Mutating a minibinder against a nitrogen regulatory protein

The starting design is a 77-residue minibinder that lays two helices across its target, a nitrogen regulatory protein.

Target sequence: MKEKAADHGGLFAYYMKLSVKDAALFLSVSPETVYRWVKQEEIPYHTVNDQLRFNRAELLEWATARSLEVSPDLFVPHESALSALPTVSQALTAGGIAYGVPGGSQAEVLHKVVGLMKLPSEVDRDYLYQVLLAREGLGSTGIGDGIAIPHVRNPLVLHVTQPSITLCFLASPIDFHALDGKPVNTLFTLISPTVKTHLHLLSWLSYALRNPVFKEAVKRQAPCEELMARLAAAEAAVGR

Starting binder sequence: SGRYDERALNFVRFFRADLSDIRRDDPEEDRDRVKDLAEFGIDIARRVIESYRREGGSPRVIRRLEEFIEELERILQ

In silico complex, binder last:
């Protein structure tokens, strides 16, 4: 008789499903290699009931950061399903802008953000939250000036069909472990169906945030209409 | 201070991985994205160095960030 994973604490135990053999299969290496990486403290692992366990999302982010191939292959939408790469303006229109988002910690805020995002019903919000949080744990997306850009390294794991940027202004600045050591009050949460679209939006958002008129409007937490107008102008100003 | 060191080194590692993903897929069509991301990485790294110098942070981490900036500047050439 097979017991359910709930015996290990519900949702967390569910996400800690992978054994050493499963991790080895996922990473396309031998179990001996996985044991070696654990011994050397190079791979993210956990100990549950004296057994090594791995979180799939953490392994994927870790492997992607090291440029390792992973298996199994994920089915993803074809790039041609998007007839043209989206602008930041289009992505932000799709994701929306929220003000006064509550939360006192990085985890609380990310949980609130995932809850308010405009996502199709088939998207697993608990999984998205765990992947975003795992990405932050590997190294913050807080880039300075009170801004963070929560995202995943490999967007294919999200199984979304539409790109979006959800802009959230926090009720209070929080410690987001930003690279400049300052609190964060502004999150641009980026999701995308493909790697190409993801990197396109990241590069274009970074370019827009260098525009002083748009950046000042973001720092003021300007009304939605002003933010959209300033963003559109920033995108048009230099032909990008 | 050790916490900030780890964040700075992880920034370099993950940013390098982002650029590698673009360059591997289609470097000719992705040239503008590579340049925009390289400029972005340089801007961030300079801010981190400035914060480190202001707060008396590790000179070794500053040097690694300076080396990373040099790497990105070569990509922009």
């Amino acid at each position: 008789m097979k017991e359910k994973a709930a015996d290990h604490g519900g949702l967390f135990a569910y996400y800690m499903k992978l054994s050493v053999k499963d991790a080895a299969l996922f990473l396309s290496v031998s179990p001996e290699t996985v044991y070696r990486w654990v011994k050397q403290e190079e791979i993210p692992y956990h100990t549950v009931n004296d057994q090594l366990r791995f979180n799939r999302a953490e392994l994927l982010e870790w492997a992607t950061a090291r440029s390792l191939e992973v298996s199994p292959d994920l089915f993803v939408p074809h790039e041609s399903a998007l007839s043209a790469l989206p602008t930041v303006s289009q992505a932000l229109t799709a994701g929306g802008i929220a003000y006064g988002v509550p939360g006192g910690s990085q985890a609380e805020v990310l949980h609130k953000v995932v809850g308010l995002m405009k996502l199709p019903s088939e998207v697993d919000r608990d999984y998205l939250y765990q992947v975003l949080l795992a990405r932050e744990g590997l190294g913050s997306t807080g880039i300075g000036d009170g801004i963070a850009i929560p995202h995943v390294r490999n967007p294919l794991v999200l199984h979304v069909t539409q790109p979006s940027i959800t802009l959230c202004f926090l009720a209070s600045p929080i410690d987001f472990h930003a690279l400049d050591g300052k609190p964060v009050n502004t999150l641009f949460t980026l999701i995308s169906p493909t790697v190409k679209t993801h990197l396109h939006l990241l590069s274009w958002l970074s370019y827009a945030l260098r525009n002083p008129v748009f950046k000042e409007a973001v720092k003021r937490q300007a009304p939605c209409e002003e933010l959209m107008a300033r963003l559109a102008a920033a995108e048009a100003a230099v032909g990008r | 201070s050790g916490r900030y060191d780890e964040r700075a080194l992880n920034f370099v590692r993950f940013f390098r991985a982002d650029l590698s993903d673009i360059r591997r897929d289609d470097p000719e069509e992705d040239r503008d994205r590579v340049k925009d991301l390289a400029e972005f990485g340089i801007d961030i790294a300079r801010r981190v160095i400035e914060s480190y110098r202001r707060e008396g942070g590790s000179p070794r981490v500053i040097r690694r960030l300076e080396e990373f900036i040099e790497e990105l500047e070569r990509i922009l050439q």

On the binder's first helix, Phe11 rests against target Leu179 and Phe14 against target Ala65 and Leu138, while Asp18 and Asp21 pair with target Arg153. On the second, Leu37 meets target Leu202, and Phe40 and Ile44 cover target Ile143. Salt bridges join binder Glu39 to target Arg210 and binder Arg47 to target Asp145. Every structure here, and every gain, loss or lack of effect, is computed rather than measured.

Trial 1 mutates the binder's aspartate 32 to asparagine, and the result scores far above the start. Asp32, on the second helix, has no steady partner, whereas Asn32 touches target Arg240. Next to it, binder Arg33 gains a hydrogen bond to target His200. The neutral amide may help this stretch of helix settle against the target. The mutation is kept.

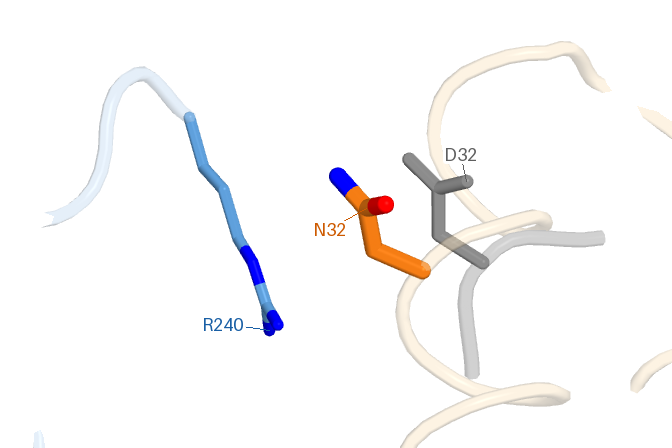
Aspartate 32 to asparagine beside target Arg240, with the old side chain gray, the new one orange and the target residue blue. Only one of the repeated predictions is pictured each time, with dashes for its possible hydrogen bonds; the text follows the consensus of the predictions, so the two can differ.

Trial 2 changes serine 51 to proline and is predicted to be damaging relative to the best design so far. Binder Ser51 lies against target Asp180 and hydrogen bonds to its backbone, but proline only grazes that residue. Proline cannot donate a hydrogen bond and probably also strains the second helix.

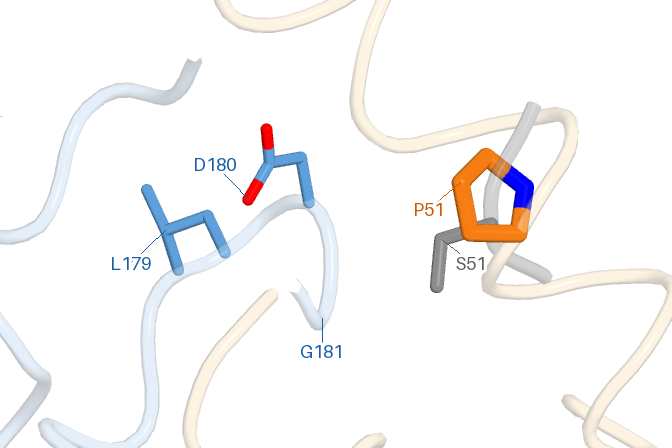
Serine 51 to proline, with target Leu179, Asp180 and Gly181.

Trial 3, isoleucine 44 to phenylalanine, underperforms badly in silico. Binder Ile44 makes a hydrophobic contact with target Ile143. The mutant cannot be placed reliably on the target, so its contacts are unknown, but the ring may be too large for the space.

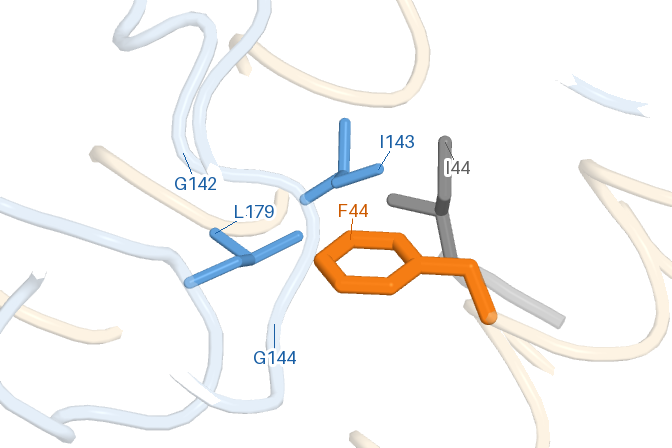
Isoleucine 44 to phenylalanine, near target Ile143 and Leu179.

In trial 4, phenylalanine 14 to tyrosine is computed to be strongly unfavorable. In the best design so far, this first-helix ring leans on target Arg135 and Leu138. With tyrosine, no dependable arrangement of the complex emerges. The added hydroxyl may crowd the site or be buried without a partner.

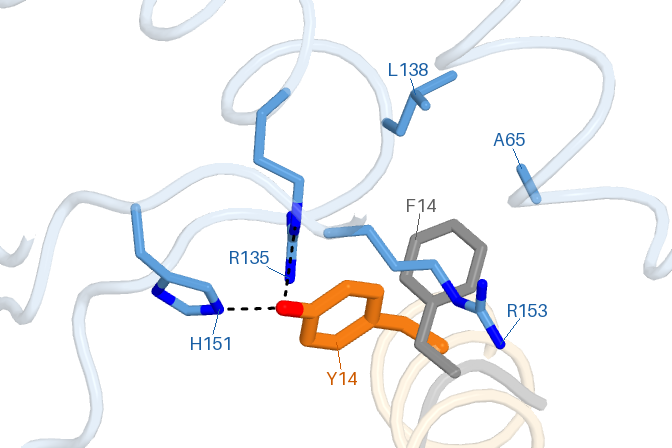
Phenylalanine 14 to tyrosine, among target Ala65, Arg135, Leu138, His151 and Arg153.

Trial 5 turns glutamate 39 to lysine and scores far below the best design so far. The salt bridge to target Arg210 gives way to two positive charges close together, and their repulsion is the likely cause.

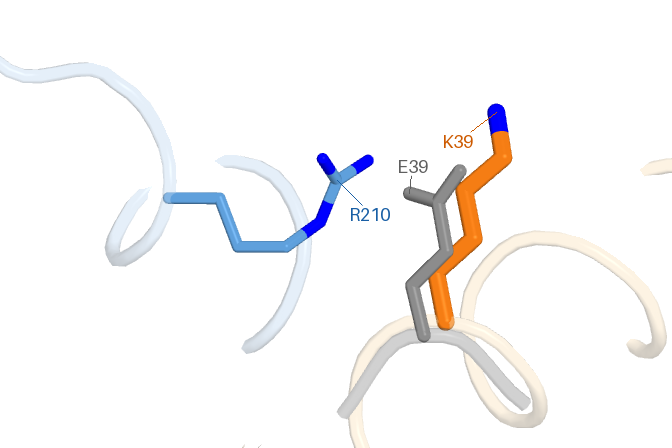
Glutamate 39 to lysine, with target Arg210.

Trial 6 combines arginine 13 to proline with arginine 47 to tyrosine, a pair predicted to be severely damaging. Binder Arg13 sits against the like-charged target Arg66, and binder Arg47 bridges to target Asp145. The mutant's placement is uncertain. Proline could disrupt the first helix and tyrosine cannot form the salt bridge, so either or both may be responsible.

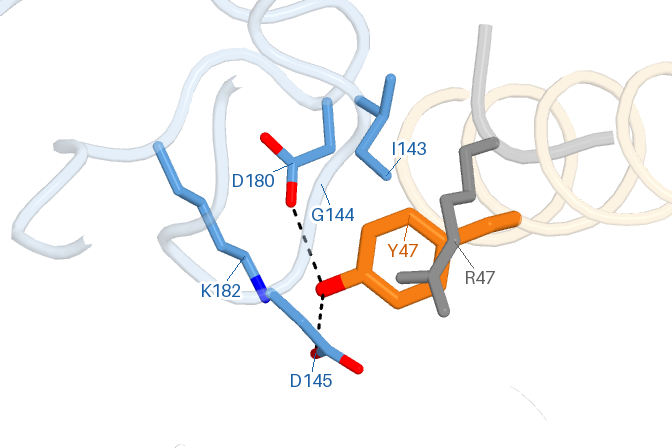
Arginine 47 to tyrosine, near target Ile143, Asp145, Asp180 and Lys182.

Trial 7 pairs aspartate 36 to glycine with arginine 54 to leucine, and underperforms by a wide margin in silico. Binder Asp36 hydrogen bonds to target Ser203, touches target Tyr207 and pairs with target Arg240, while binder Arg54 only brushes target Asp180. The mutant yields no trustworthy model of the interface. Flexible glycine may loosen the second helix, though the two mutations cannot be judged separately.

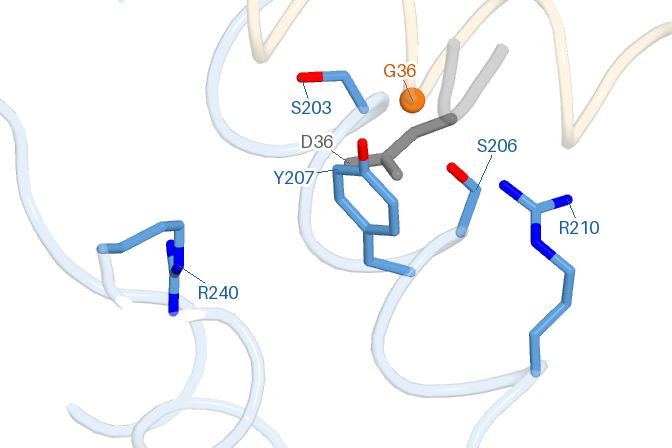
Aspartate 36 to glycine, with target Ser203, Tyr207 and Arg240.

Trial 8, glutamate 39 to glutamine, is computed to be unfavorable. Glutamine still lies against target Arg210 but has no charge to pair with it, and a new bridge from binder Asp43 to that arginine apparently does not compensate. The loss is milder than with lysine. This order, negative over neutral over positive, suggests that charge is what matters here.

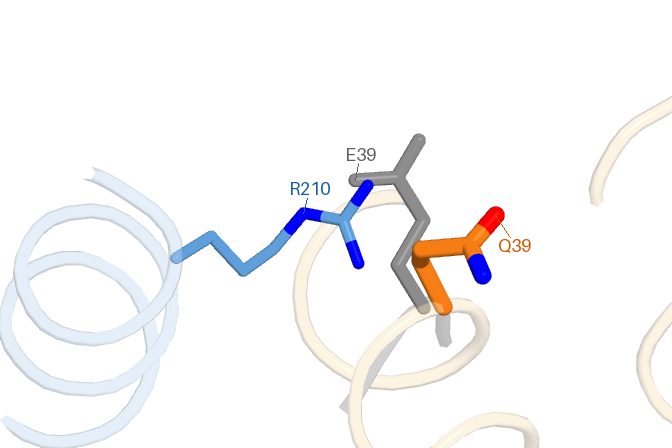
Glutamate 39 to glutamine, with target Arg210.

Trial 9 changes arginine 7 to threonine and is predicted to be highly damaging. Arg7, on the binder's first helix, reaches target Gly139, whereas threonine touches target Leu179. Binder Arg3 and Tyr4 pick up contacts, but binder Ser51 no longer rests against target Asp180. A short, branched side chain may serve this loop-facing position poorly, although the contacts do not explain so large a loss.

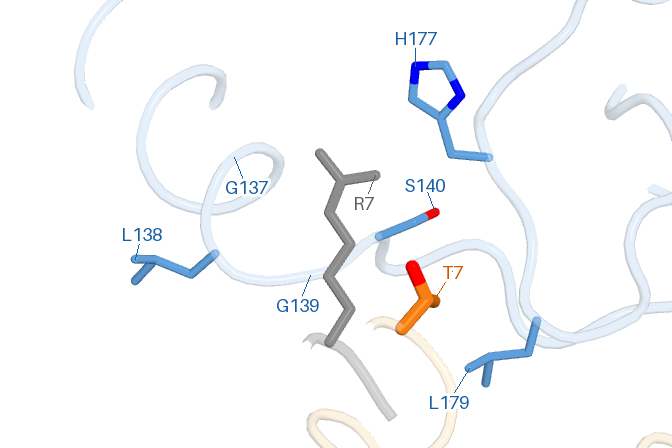
Arginine 7 to threonine, near target Leu138, Gly139, His177 and Leu179.

Trial 10 changes serine 51 to asparagine and is predicted to be advantageous. The side chain stays against target Asp180, while its hydrogen bond moves from that residue's backbone to the backbone of target Leu179. The longer amide may reach this loop more comfortably. Farther along the interface, binder Arg33 trades target His200 for a hydrogen bond to target Ser203 and contact with target Trp204. Asn51 is carried forward with Asn32.

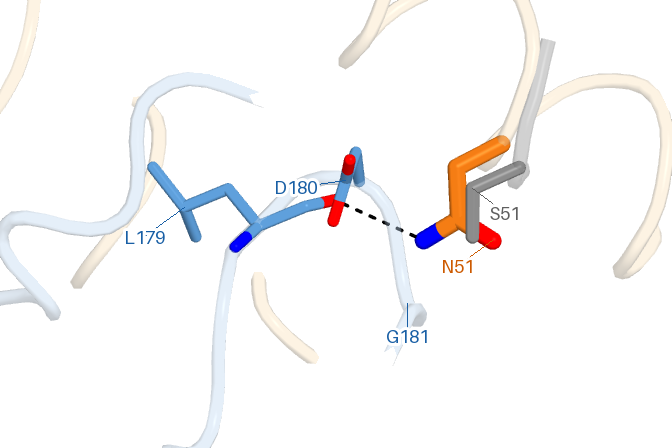
Serine 51 to asparagine, with target Leu179, Asp180 and Gly181.

Trial 11 combines aspartate 36 to alanine with valine 48 to alanine, and outperforms the best design so far in silico. Binder position 36 gives up target Tyr207 and the salt bridge to target Arg240 to sit against target Ser203. Binder Ala48 keeps valine's contact with target Leu179. The binder shifts, and its Arg7 now meets target His177 and hydrogen bonds to the backbone of target Ala178. Alanine is small and, unlike glycine, favors helices, which may let the second helix seat better. Neither mutation can be credited alone, and both are kept.

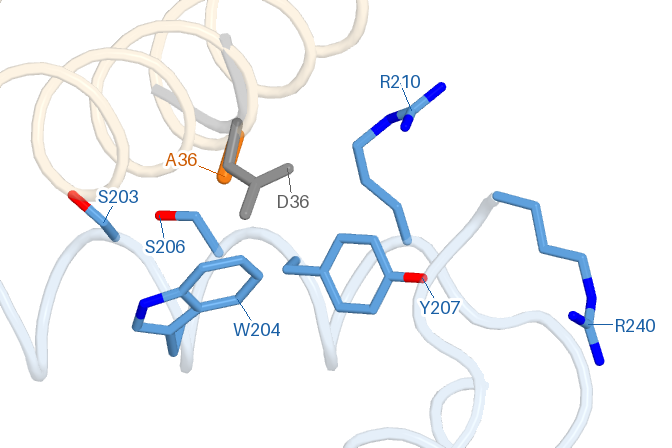
Aspartate 36 to alanine, with target Ser203, Trp204, Tyr207 and Arg240.

In trial 12, phenylalanine 11 to leucine scores far below this updated design. Binder Phe11 covers target Leu179, and the leucine variant cannot be positioned with confidence. Hydrophobic character alone seems insufficient, perhaps because the contact needs the ring's reach and flat face.

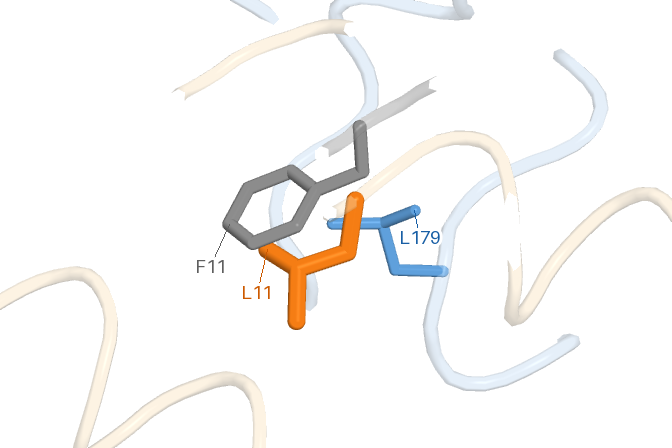
Phenylalanine 11 to leucine, beside target Leu179.

Trial 13 joins isoleucine 22 to valine with arginine 33 to serine, and is computed to be very unfavorable. Valine retains isoleucine's contact with target Leu199. Binder Arg33 touches and hydrogen bonds to target His200 and Ser203, whereas serine scarcely reaches the latter. Binder Asp18 also loses target Leu202. Shortening the arginine looks the likelier cause, but it is not tested alone.

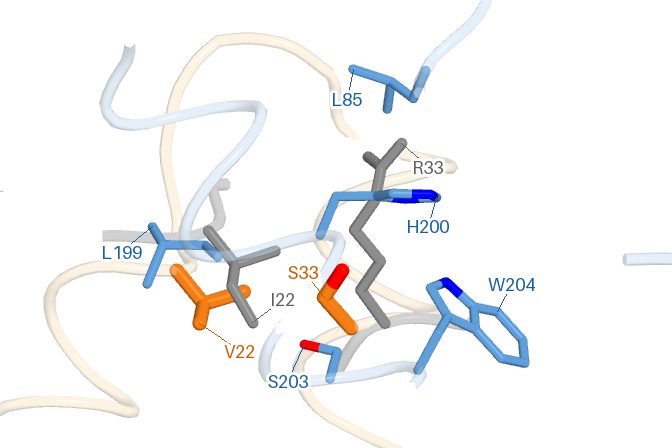
Arginine 33 to serine and isoleucine 22 to valine, with target Leu199, His200 and Ser203.

Trial 14 brings together aspartate 18 to tyrosine and isoleucine 44 to threonine, and underperforms heavily in silico. Tyrosine keeps aspartate's contact with target Leu202, adds target Leu199 and hydrogen bonds to target His151. Threonine meets target Leu179 instead of target Ile143. Meanwhile, binder Arg7, Asn10 and Phe40 lose contacts with target Ala178, Gly139 and Ile149, respectively. The local gains seem to come at the expense of the wider fit.

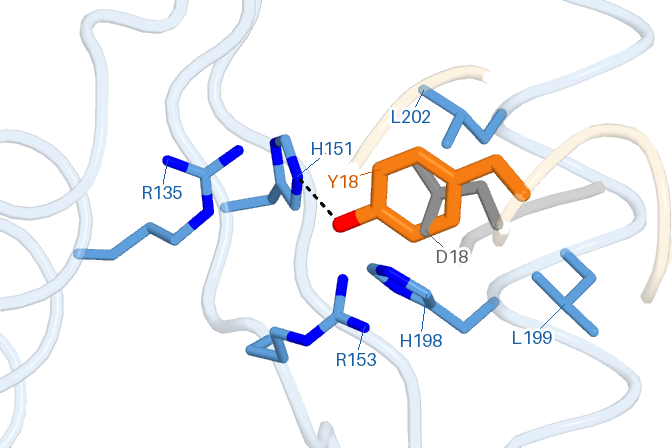
Aspartate 18 to tyrosine, among target His151, Arg153, Leu199 and Leu202.

Trial 15, isoleucine 44 to threonine alone, is predicted to be tolerated, scoring about level with the best design so far. Threonine, branched like isoleucine, stays against target Ile143. Binder Asp18 gains a hydrogen bond to target His151, while binder Ala36, Leu37 and Phe40 lose some contact. This implicates Tyr18, alone or together with Thr44, in the previous result. The design keeps Ile44.

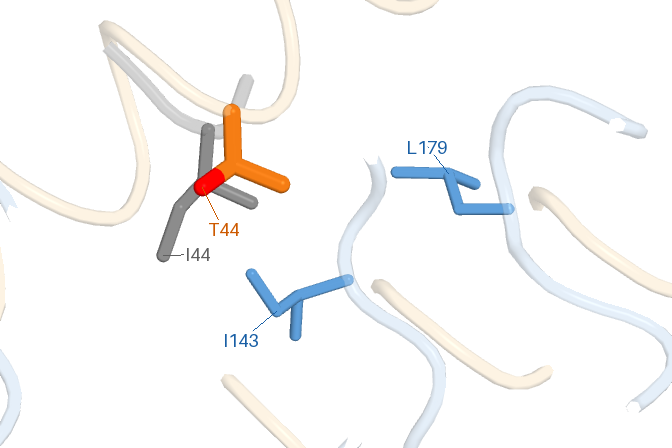
Isoleucine 44 to threonine, with target Ile143 and Leu179.

The best design overall comes from trial 11 and carries Asn32, Ala36, Ala48 and Asn51. It scores far above the start, and its interface is predicted with confidence.

Final binder sequence: SGRYDERALNFVRFFRADLSDIRRDDPEEDRNRVKALAEFGIDIARRAIENYRREGGSPRVIRRLEEFIEELERILQ

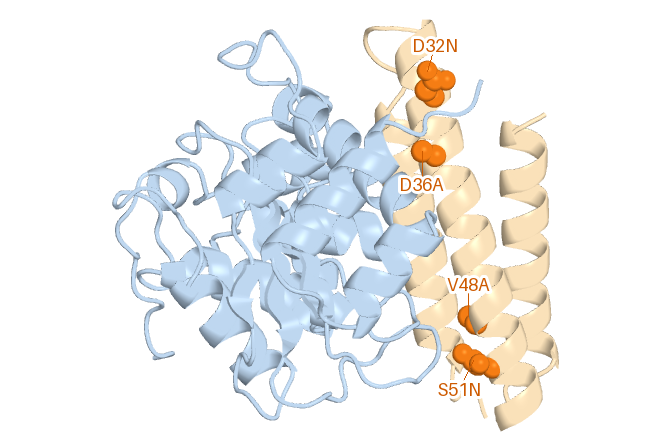
The final complex, with the target pale blue, the binder pale orange and the side chains that differ from the start as orange spheres.

Against this target, the predictions favor a hydrophobic core in which binder Phe11 covers target Leu179, binder Phe14 meets target Leu138, and binder Phe40 and Ile44 share target Ile143. Shape appears important: even similar replacements at binder positions 11 and 14 fare poorly, and position 44 accepts a compact, branched residue but not phenylalanine.

Around that core, they favor an acid at binder position 39 facing target Arg210, arginine at 7 and probably at 33, and asparagines at 32 and 51, which end up beside target Trp204 and Asp180. Alanines at binder positions 36 and 48 are favored as a pair. The predictions argue against proline in the interface helices and against removing or reversing the charge at 39. Less certainly, since these mutations come only in pairs, they also disfavor glycine at 36 and a bulky ring at 18.